# Reading a nanobody interface, swap by swap

## The starting design and how it sits

The starting design is a 118-residue nanobody modelled against an antirepressor protein ant N-terminal domain-containing protein from Chloroflexota, possibly just one domain of it.

Target sequence: MSEKTKALVPVEQKQVVFYEDEVTAVLVEQTGKLEVYVPIRPICELLGVNWPSQYRRINRDPVLSNKLTGVVVTTTPDPITGGGGPQTTRCLPLDYLNGWLFGIR

Starting binder: QVQLQESGGGLVQAGGSLRLSCAASGTTRIFQAMGWYRQAPGKERELVAGITVLGLTYYADSVKSRFTISRDNAKNTVYLQMNSLKPEDTAVYYCAAAYRLGEEFSYWGQGTQVTVSS

Modelled complex:
Amino acid sequence: MSEKTKALVPVEQKQVVFYEDEVTAVLVEQTGKLEVYVPIRPICELLGVNWPSQYRRINRDPVLSNKLTGVVVTTTPDPITGGGGPQTTRCLPLDYLNGWLFGIR
Amino acid sequence: QVQLQESGGGLVQAGGSLRLSCAASGTTRIFQAMGWYRQAPGKERELVAGITVLGLTYYADSVKSRFTISRDNAKNTVYLQMNSLKPEDTAVYYCAAAYRLGEEFSYWGQGTQVTVSS
């Protein structure tokens, strides 16, 4: 059961410009399909909103919850904890990011 | 009617370079993903390189560092710069496109032959 939610592994990760800020975006290729995912928590940090509250809001939304995906994202080591490297990170597909940010219709 | 047209194929000696282009017509909508597939005789068609509207790229392991994909979003055009070509790169190369991320490529060009001689 614990291995059932396999994280997607991206083929590329880069910083991209989104609404005049740089955010992490990752590309996943599966069976010839190209999907772009964006980690949610860093956007919460940029906007100064509470990540746990936004995570719960996403999970209550029937459209967004269905699109929330674990993706392996390489993170910068934390200077205090020494962590970083590849970590399963909660992401939304790029096309759903605006719906999260500005409300769902 | 949406059409994709490849150009730039041909015959080249091993170690040489080619640049493929693919132009879209019959649409005002920007493709969110474009890519290049290739098919050699007796082999399955494989995705060689892909690019999204944000410039994120994918490369098959066999072409990494030798091929570079790029696009012009305003023109719905995708390019493939192929350097250090090898005989095993010989194939018909197909342009492919999708209007939405995460969808199958559903628009395809007719293909252009690339032949790399020793």

Numbering is sequential along each chain and follows no antibody scheme. All structures and binding effects here are computed predictions, not measurements.

The binder sits mainly on the target's strands. In its CDR2 loop, Thr52 touches target Val36, Leu54 meets target Leu94, and Leu56 lies across target Glu12, Lys14, Ala25, Leu27 and Val36. Binder Thr57 hydrogen-bonds to target Glu12, while Tyr58 rests against target Val11 and Glu29.

In CDR3, Leu101 contacts target Val36 and Leu94, Gly102 makes a backbone hydrogen bond with target Leu34, and Glu104 and Phe105 cover target Gly32 to Leu34. Binder Ala33 and Leu47 touch target Leu34 and Glu29, respectively.

Each variant is made from, and compared with, the best design so far, called the baseline. All swaps are on the binder.

## Leu54 to Arg and Leu56 to Phe

These swaps seem to diminish predicted affinity sharply, so the baseline stays. The leucines contact target Leu94 and the strand surface around Ala25, whereas the variant has no reliable modelled placement. A charged arginine may suit that greasy neighbourhood poorly, but this pair cannot separate the two effects.

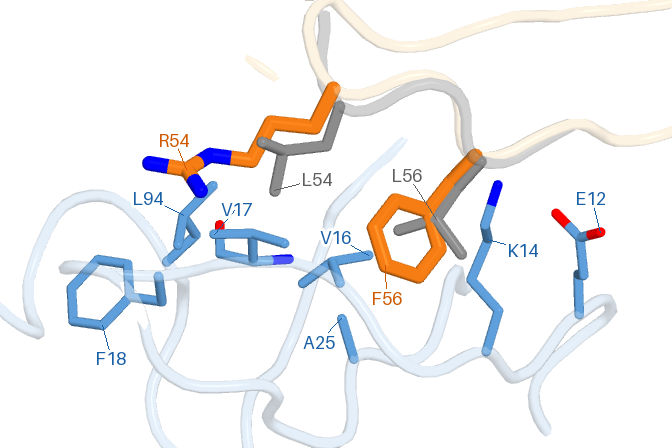
Leu54 to Arg and Leu56 to Phe are laid onto the baseline pose, with old side chains gray, new ones orange, and target residues, including Lys14, Val16 and Leu94, blue. Dashes in these pictures mark polar contacts in a single prediction; only those that persist from model to model count as bonds in the text.

## Tyr58 to Phe

With Tyr58 to Phe on the binder, predicted affinity roughly matches the baseline, which is kept. Both rings lie against target Val11 and Glu29, suggesting that the hydroxyl is dispensable. Elsewhere, binder Leu54 gains target Val16, while binder Leu47 and Phe105 lose target Glu29 and Gly32, respectively.

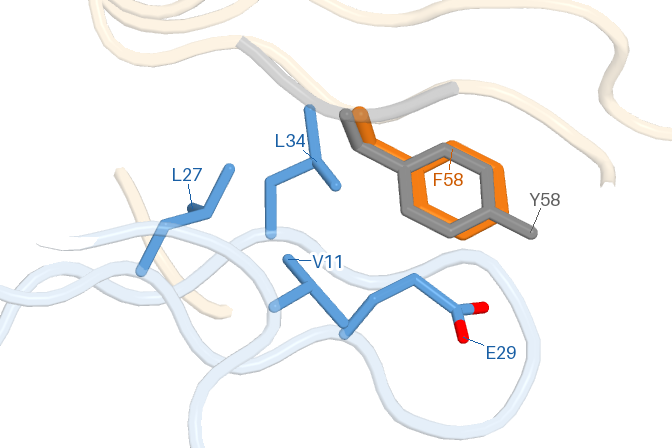
Tyr58 to Phe is shown with target Val11, Leu27, Glu29 and Leu34.

## Arg100 to His and Phe105 to Asn

The computed verdict on this pair is strongly detrimental, and it is dropped. In the baseline, Arg100 only grazes target Asp95, while Phe105 covers target Gly32 and Leu34. The variant cannot be placed with confidence. Replacing a hydrophobic ring with a small amide could be costly, as could losing the positive charge.

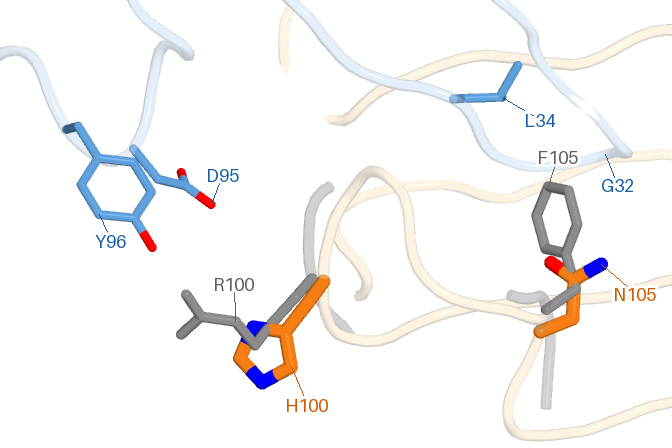
Arg100 to His and Phe105 to Asn are overlaid on the baseline pose near target Gly32, Leu34, Asp95 and Tyr96.

## Gln32 to Lys

If Gln32 is swapped to Lys, the binder is predicted to bind better. This CDR1 glutamine hardly reaches target Asp95, but lysine forms a salt bridge with it. Pairing a flexible, positive side chain with that helix's carboxylate probably explains the gain. Lys32 joins the baseline.

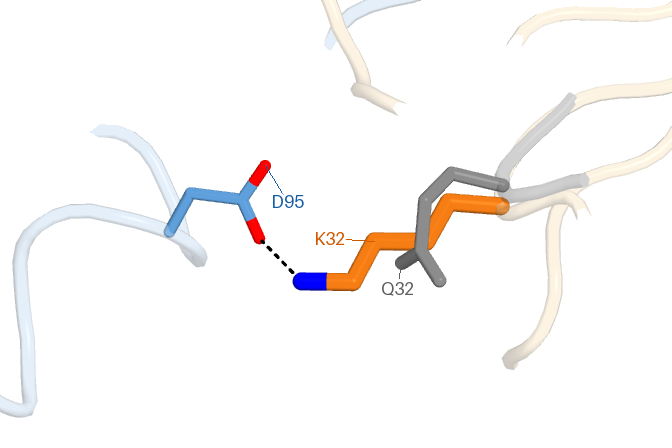
Gln32 to Lys is shown beside target Asp95.

## Ser106 to Asp

The modelled interaction of the Ser106 to Asp variant loses strength against the baseline, so serine stays. Neither residue makes lasting contact with the target. Binder Ala33 loses its contact with target Leu34, but the contacts offer no clear explanation.

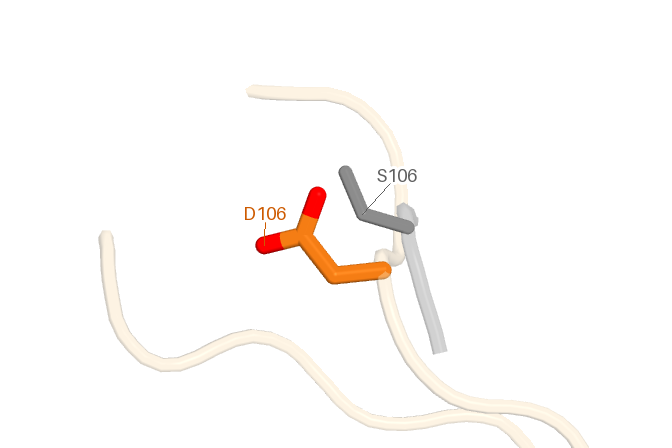
Ser106 to Asp is shown with no target residue close enough to draw.

## Leu54 to Ile and Gly102 to Gln

This pair is flagged for a large predicted affinity loss and is set aside. Baseline Leu54 touches target Val16 and Leu94, and Gly102 bonds to the backbone of target Leu34. The variant yields no dependable pose. Isoleucine branches nearer the backbone than leucine, and glutamine allows fewer backbone shapes than glycine, so either might disturb the fit.

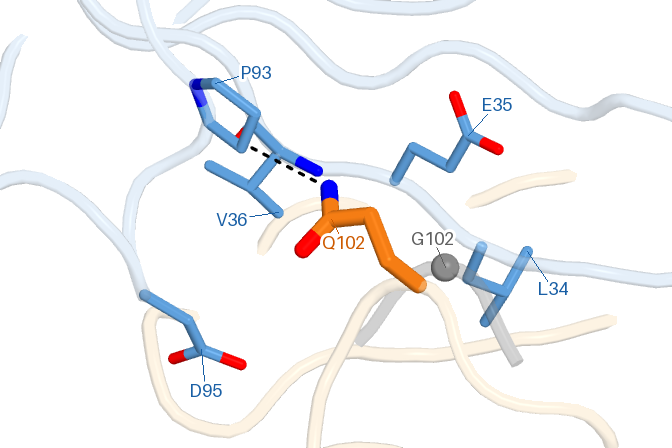
Gly102 to Gln is shown with target Leu34, Glu35, Val36, Pro93 and Asp95.

## Gly102 to Lys

Gly102 to Lys seems to diminish computed affinity greatly, and glycine is retained. With no trustworthy placement, the backbone bond to target Leu34 cannot be assessed. Changing this position alone is enough to harm the prediction, perhaps because glycine's flexibility helps CDR3 lie against the target strand.

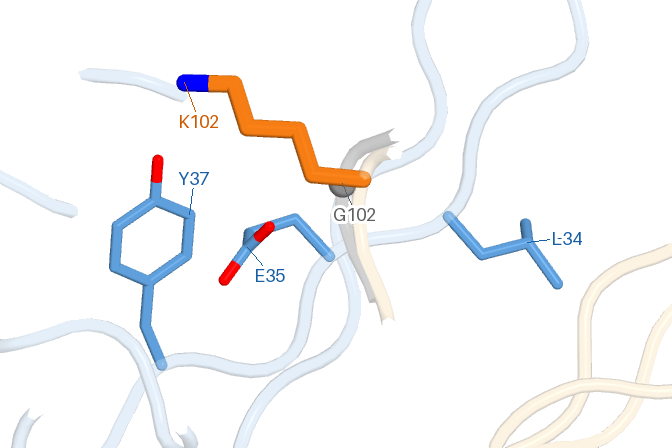
Gly102 to Lys is shown near target Leu34, Glu35 and Tyr37.

## Leu54 to Lys and Gly55 to Asp

With these swaps on the binder, predicted affinity falls far below the baseline, which stands. Leu54 normally contacts target Val16 and Leu94, and Gly55 brushes target Glu12 and Lys14. No convincing pose emerges for the variant. Lysine may put charge against nonpolar side chains, while aspartate may strain the loop or repel target Glu12.

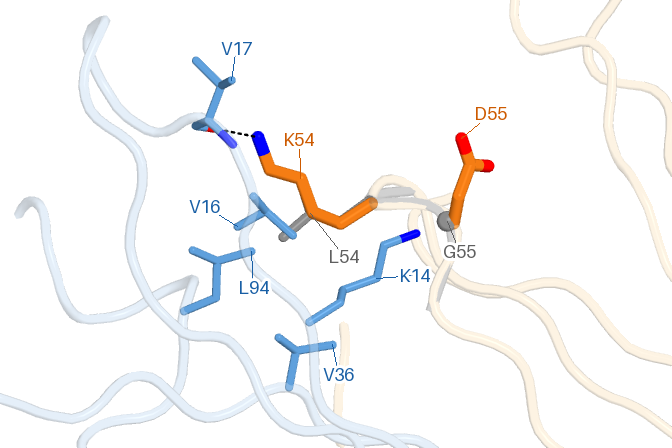
Leu54 to Lys and Gly55 to Asp are shown with target Lys14, Val16, Val36 and Leu94.

## Lys32 to Arg and Leu54 to Met

The predicted verdict here is detrimental, so neither swap is kept. Arg32 preserves the salt bridge to target Asp95 and adds packing against it. Met54 touches target Val16 and Leu94, just as leucine does. Both swaps conserve the general chemistry, and the contacts do not explain the loss.

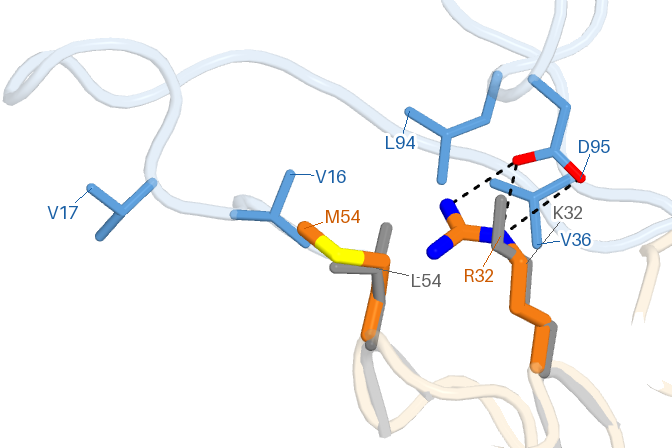
Lys32 to Arg and Leu54 to Met are shown with target Val16, Leu94 and Asp95.

## Thr52 to Val and Arg100 to Gly

If these swaps are made, the binder is expected to bind better, and both enter the baseline. Thr52 touches only target Val36, whereas Val52 also reaches target Leu27 and Leu34. Valine replaces threonine's hydroxyl with a methyl group, which plausibly suits this hydrophobic patch.

Gly100 gives up arginine's marginal contact with target Asp95. Meanwhile, the backbone of binder Gly55 gains a hydrogen bond to target Lys14, and binder Ala33 loses target Leu34. Valine offers the easier explanation, but neither swap is tested alone, so the credit belongs to the pair.

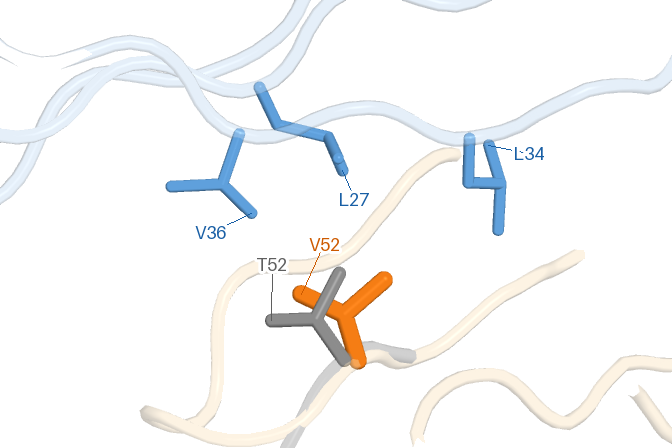
Thr52 to Val is shown with target Leu27, Leu34 and Val36.

## Tyr58 to Lys and Glu104 to Tyr

This variant's predicted interaction loses much of the baseline's strength, and it is discarded. Lys58 keeps tyrosine's contact with target Val11 but loses target Glu29, despite their opposite charges. Tyr104 lies against target Lys33, as glutamate does. Binder Gly55 loses its bond to target Lys14, although Lys32 adds packing on target Asp95. Removing the ring at position 58 may hurt, as may removing an acid beside target Lys33.

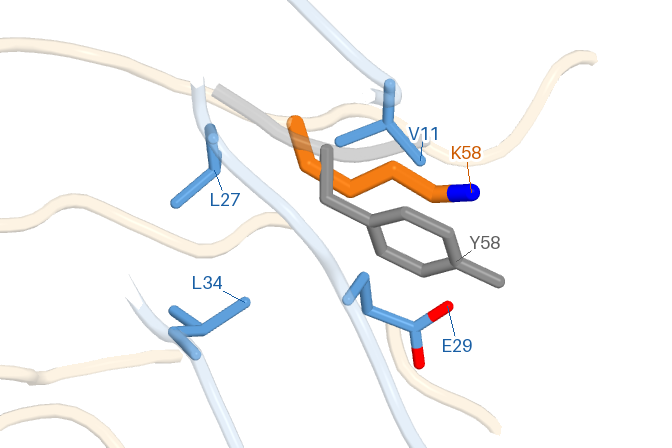
Tyr58 to Lys is shown with target Val11, Leu27, Glu29 and Leu34.

## Gly102 to Tyr

Gly102 to Tyr is flagged for a predicted affinity loss, leaving the baseline unchanged. Tyrosine keeps the backbone bond to target Leu34, contacts target Glu35, Val36, Tyr37 and Pro93, and hydrogen-bonds to the backbones of target Val36 and Leu94. Binder Ala33 and Leu47 also regain contacts, but Leu101 loses target Leu94.

More contacts need not make a better design. A large residue can fit here, but perhaps only by straining the loop or displacing its neighbour.

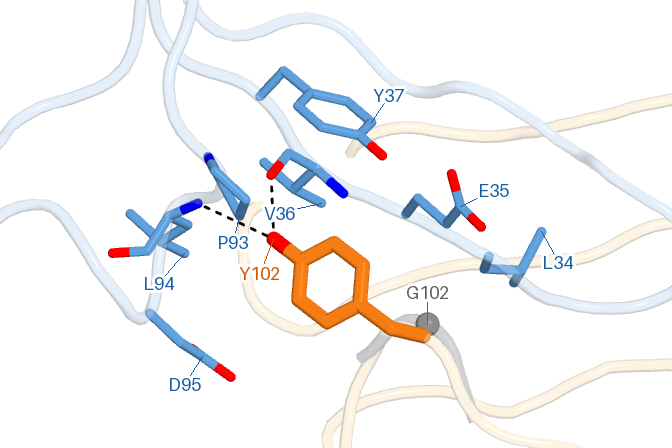
Gly102 to Tyr is shown with target Leu34 through Tyr37 and Pro93 through Asp95.

## Thr57 to Ile

Thr57 to Ile seems to leave predicted affinity intact, and the baseline holds. Isoleucine loses the side-chain hydrogen bond to target Glu12 but keeps the backbone one. Binder Leu56 gains target Val26, and target Leu34 trades binder Phe105 for Tyr58. Either the hydroxyl contributes little or these shifts compensate for it.

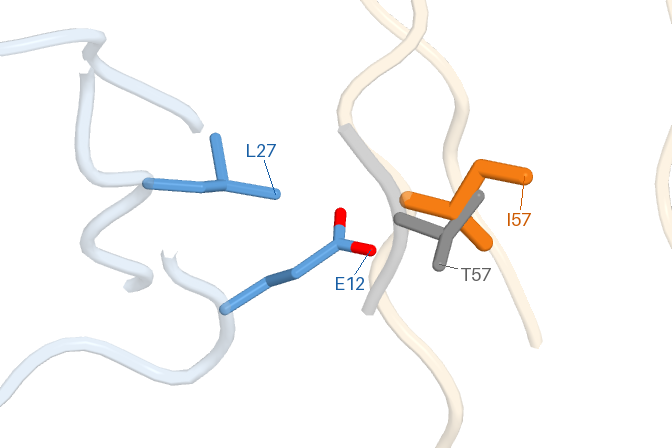
Thr57 to Ile is shown beside target Glu12 and Leu27.

## Tyr58 to Glu

With Tyr58 to Glu on the binder, computed affinity drops far below the baseline, so tyrosine stays. The ring that covers target Val11 and Glu29 is gone, and the variant has no reliable placement. Lost packing is a likely cause, possibly compounded by repulsion from target Glu29.

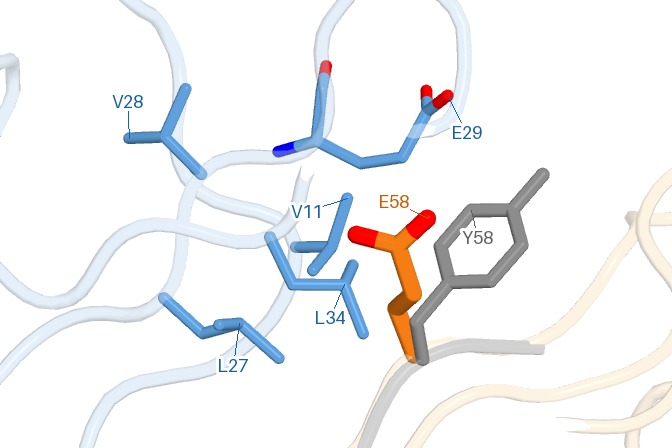
Tyr58 to Glu is laid onto the baseline pose near target Val11, Leu27, Glu29 and Leu34.

## Leu56 to Phe and Tyr58 to Ser

The computed verdict on these swaps is heavily detrimental, and neither is carried forward. Phe56 keeps most of leucine's contacts, exchanging target Gln13 for Val16 and Val26. Ser58 merely skims target Val11, Leu27 and Leu34. Binder Leu47 and Leu54 gain contacts, but Val52 loses target Val36, and Thr57 loses its side-chain bond to target Glu12. Given the earlier variants at position 58, the missing ring is the likelier cause.

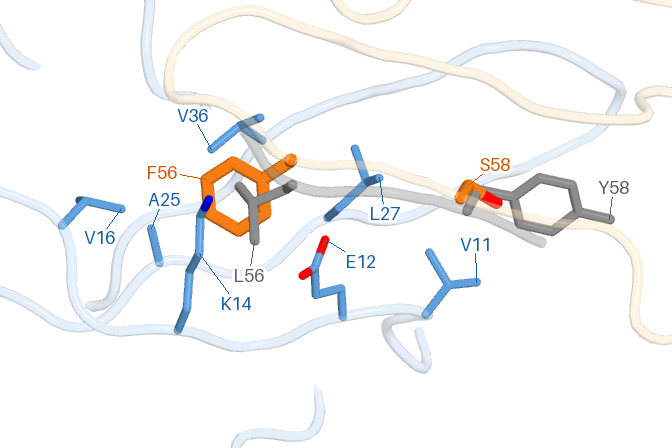
Leu56 to Phe and Tyr58 to Ser are shown with target Val11, Glu12, Lys14, Leu27 and Val36.

## Leu56 to Phe and Thr57 to Ile

If these swaps are made, the binder is predicted to bind about equally well, so the baseline remains. Phe56 covers much the same surface as leucine, trading target Gln13 for Val26, and Ile57 keeps only the backbone bond to target Glu12. Among other shifts, binder Val52 loses target Leu27 and Val36, while the Leu54 backbone gains a bond to target Lys14.

Phe56 is tolerated here, which suggests that Ser58 and Arg54 drive the losses in their pairings with it, although Arg54 comes from an earlier baseline.

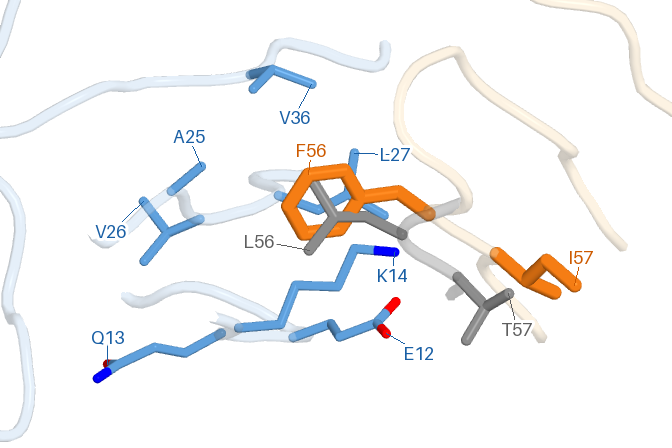
Leu56 to Phe and Thr57 to Ile are shown with target Glu12, Lys14, Ala25, Val26, Leu27 and Val36.

## The final design

The best design carries Gln32 to Lys, Thr52 to Val and Arg100 to Gly. It is predicted to bind far better than the start, with moderate confidence in the modelled interface.

Final binder: QVQLQESGGGLVQAGGSLRLSCAASGTTRIFKAMGWYRQAPGKERELVAGIVVLGLTYYADSVKSRFTISRDNAKNTVYLQMNSLKPEDTAVYYCAAAYGLGEEFSYWGQGTQVTVSS

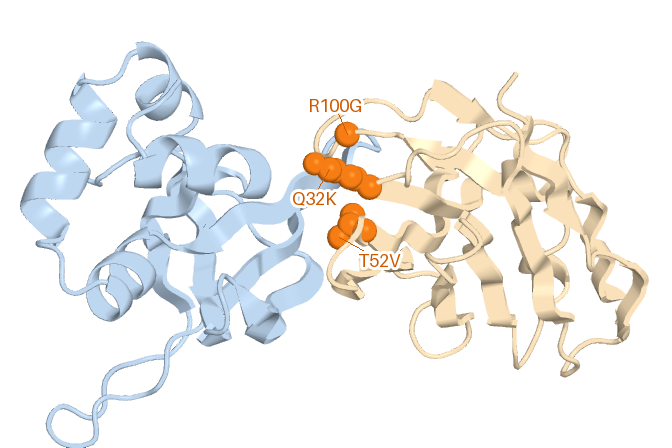
The final complex shows the target in pale blue, the binder in pale orange, and side chains changed from the start as orange spheres.

## What this target wants from a binder

The predictions favor hydrophobic coverage of target Val16, Leu27, Leu34, Val36 and Leu94, supplied by binder Val52, Leu54, Leu56, Leu101 and Phe105. Val52 is supported only together with Gly100. They also favor lysine at binder position 32 to pair with target Asp95, an aromatic ring at 58 against target Val11 and Glu29, and glycine at 102 beside the backbone of target Leu34.

On the binder, Phe58, Ile57, and Phe56 paired with Ile57 are tolerated without predicted gain. The predictions argue against removing the ring at 58, replacing Gly102, or placing aspartate at 106. Every variant replacing Leu54, Gly55, Glu104 or Phe105 also fares worse, but these all involve paired swaps, so the case for keeping each is less certain.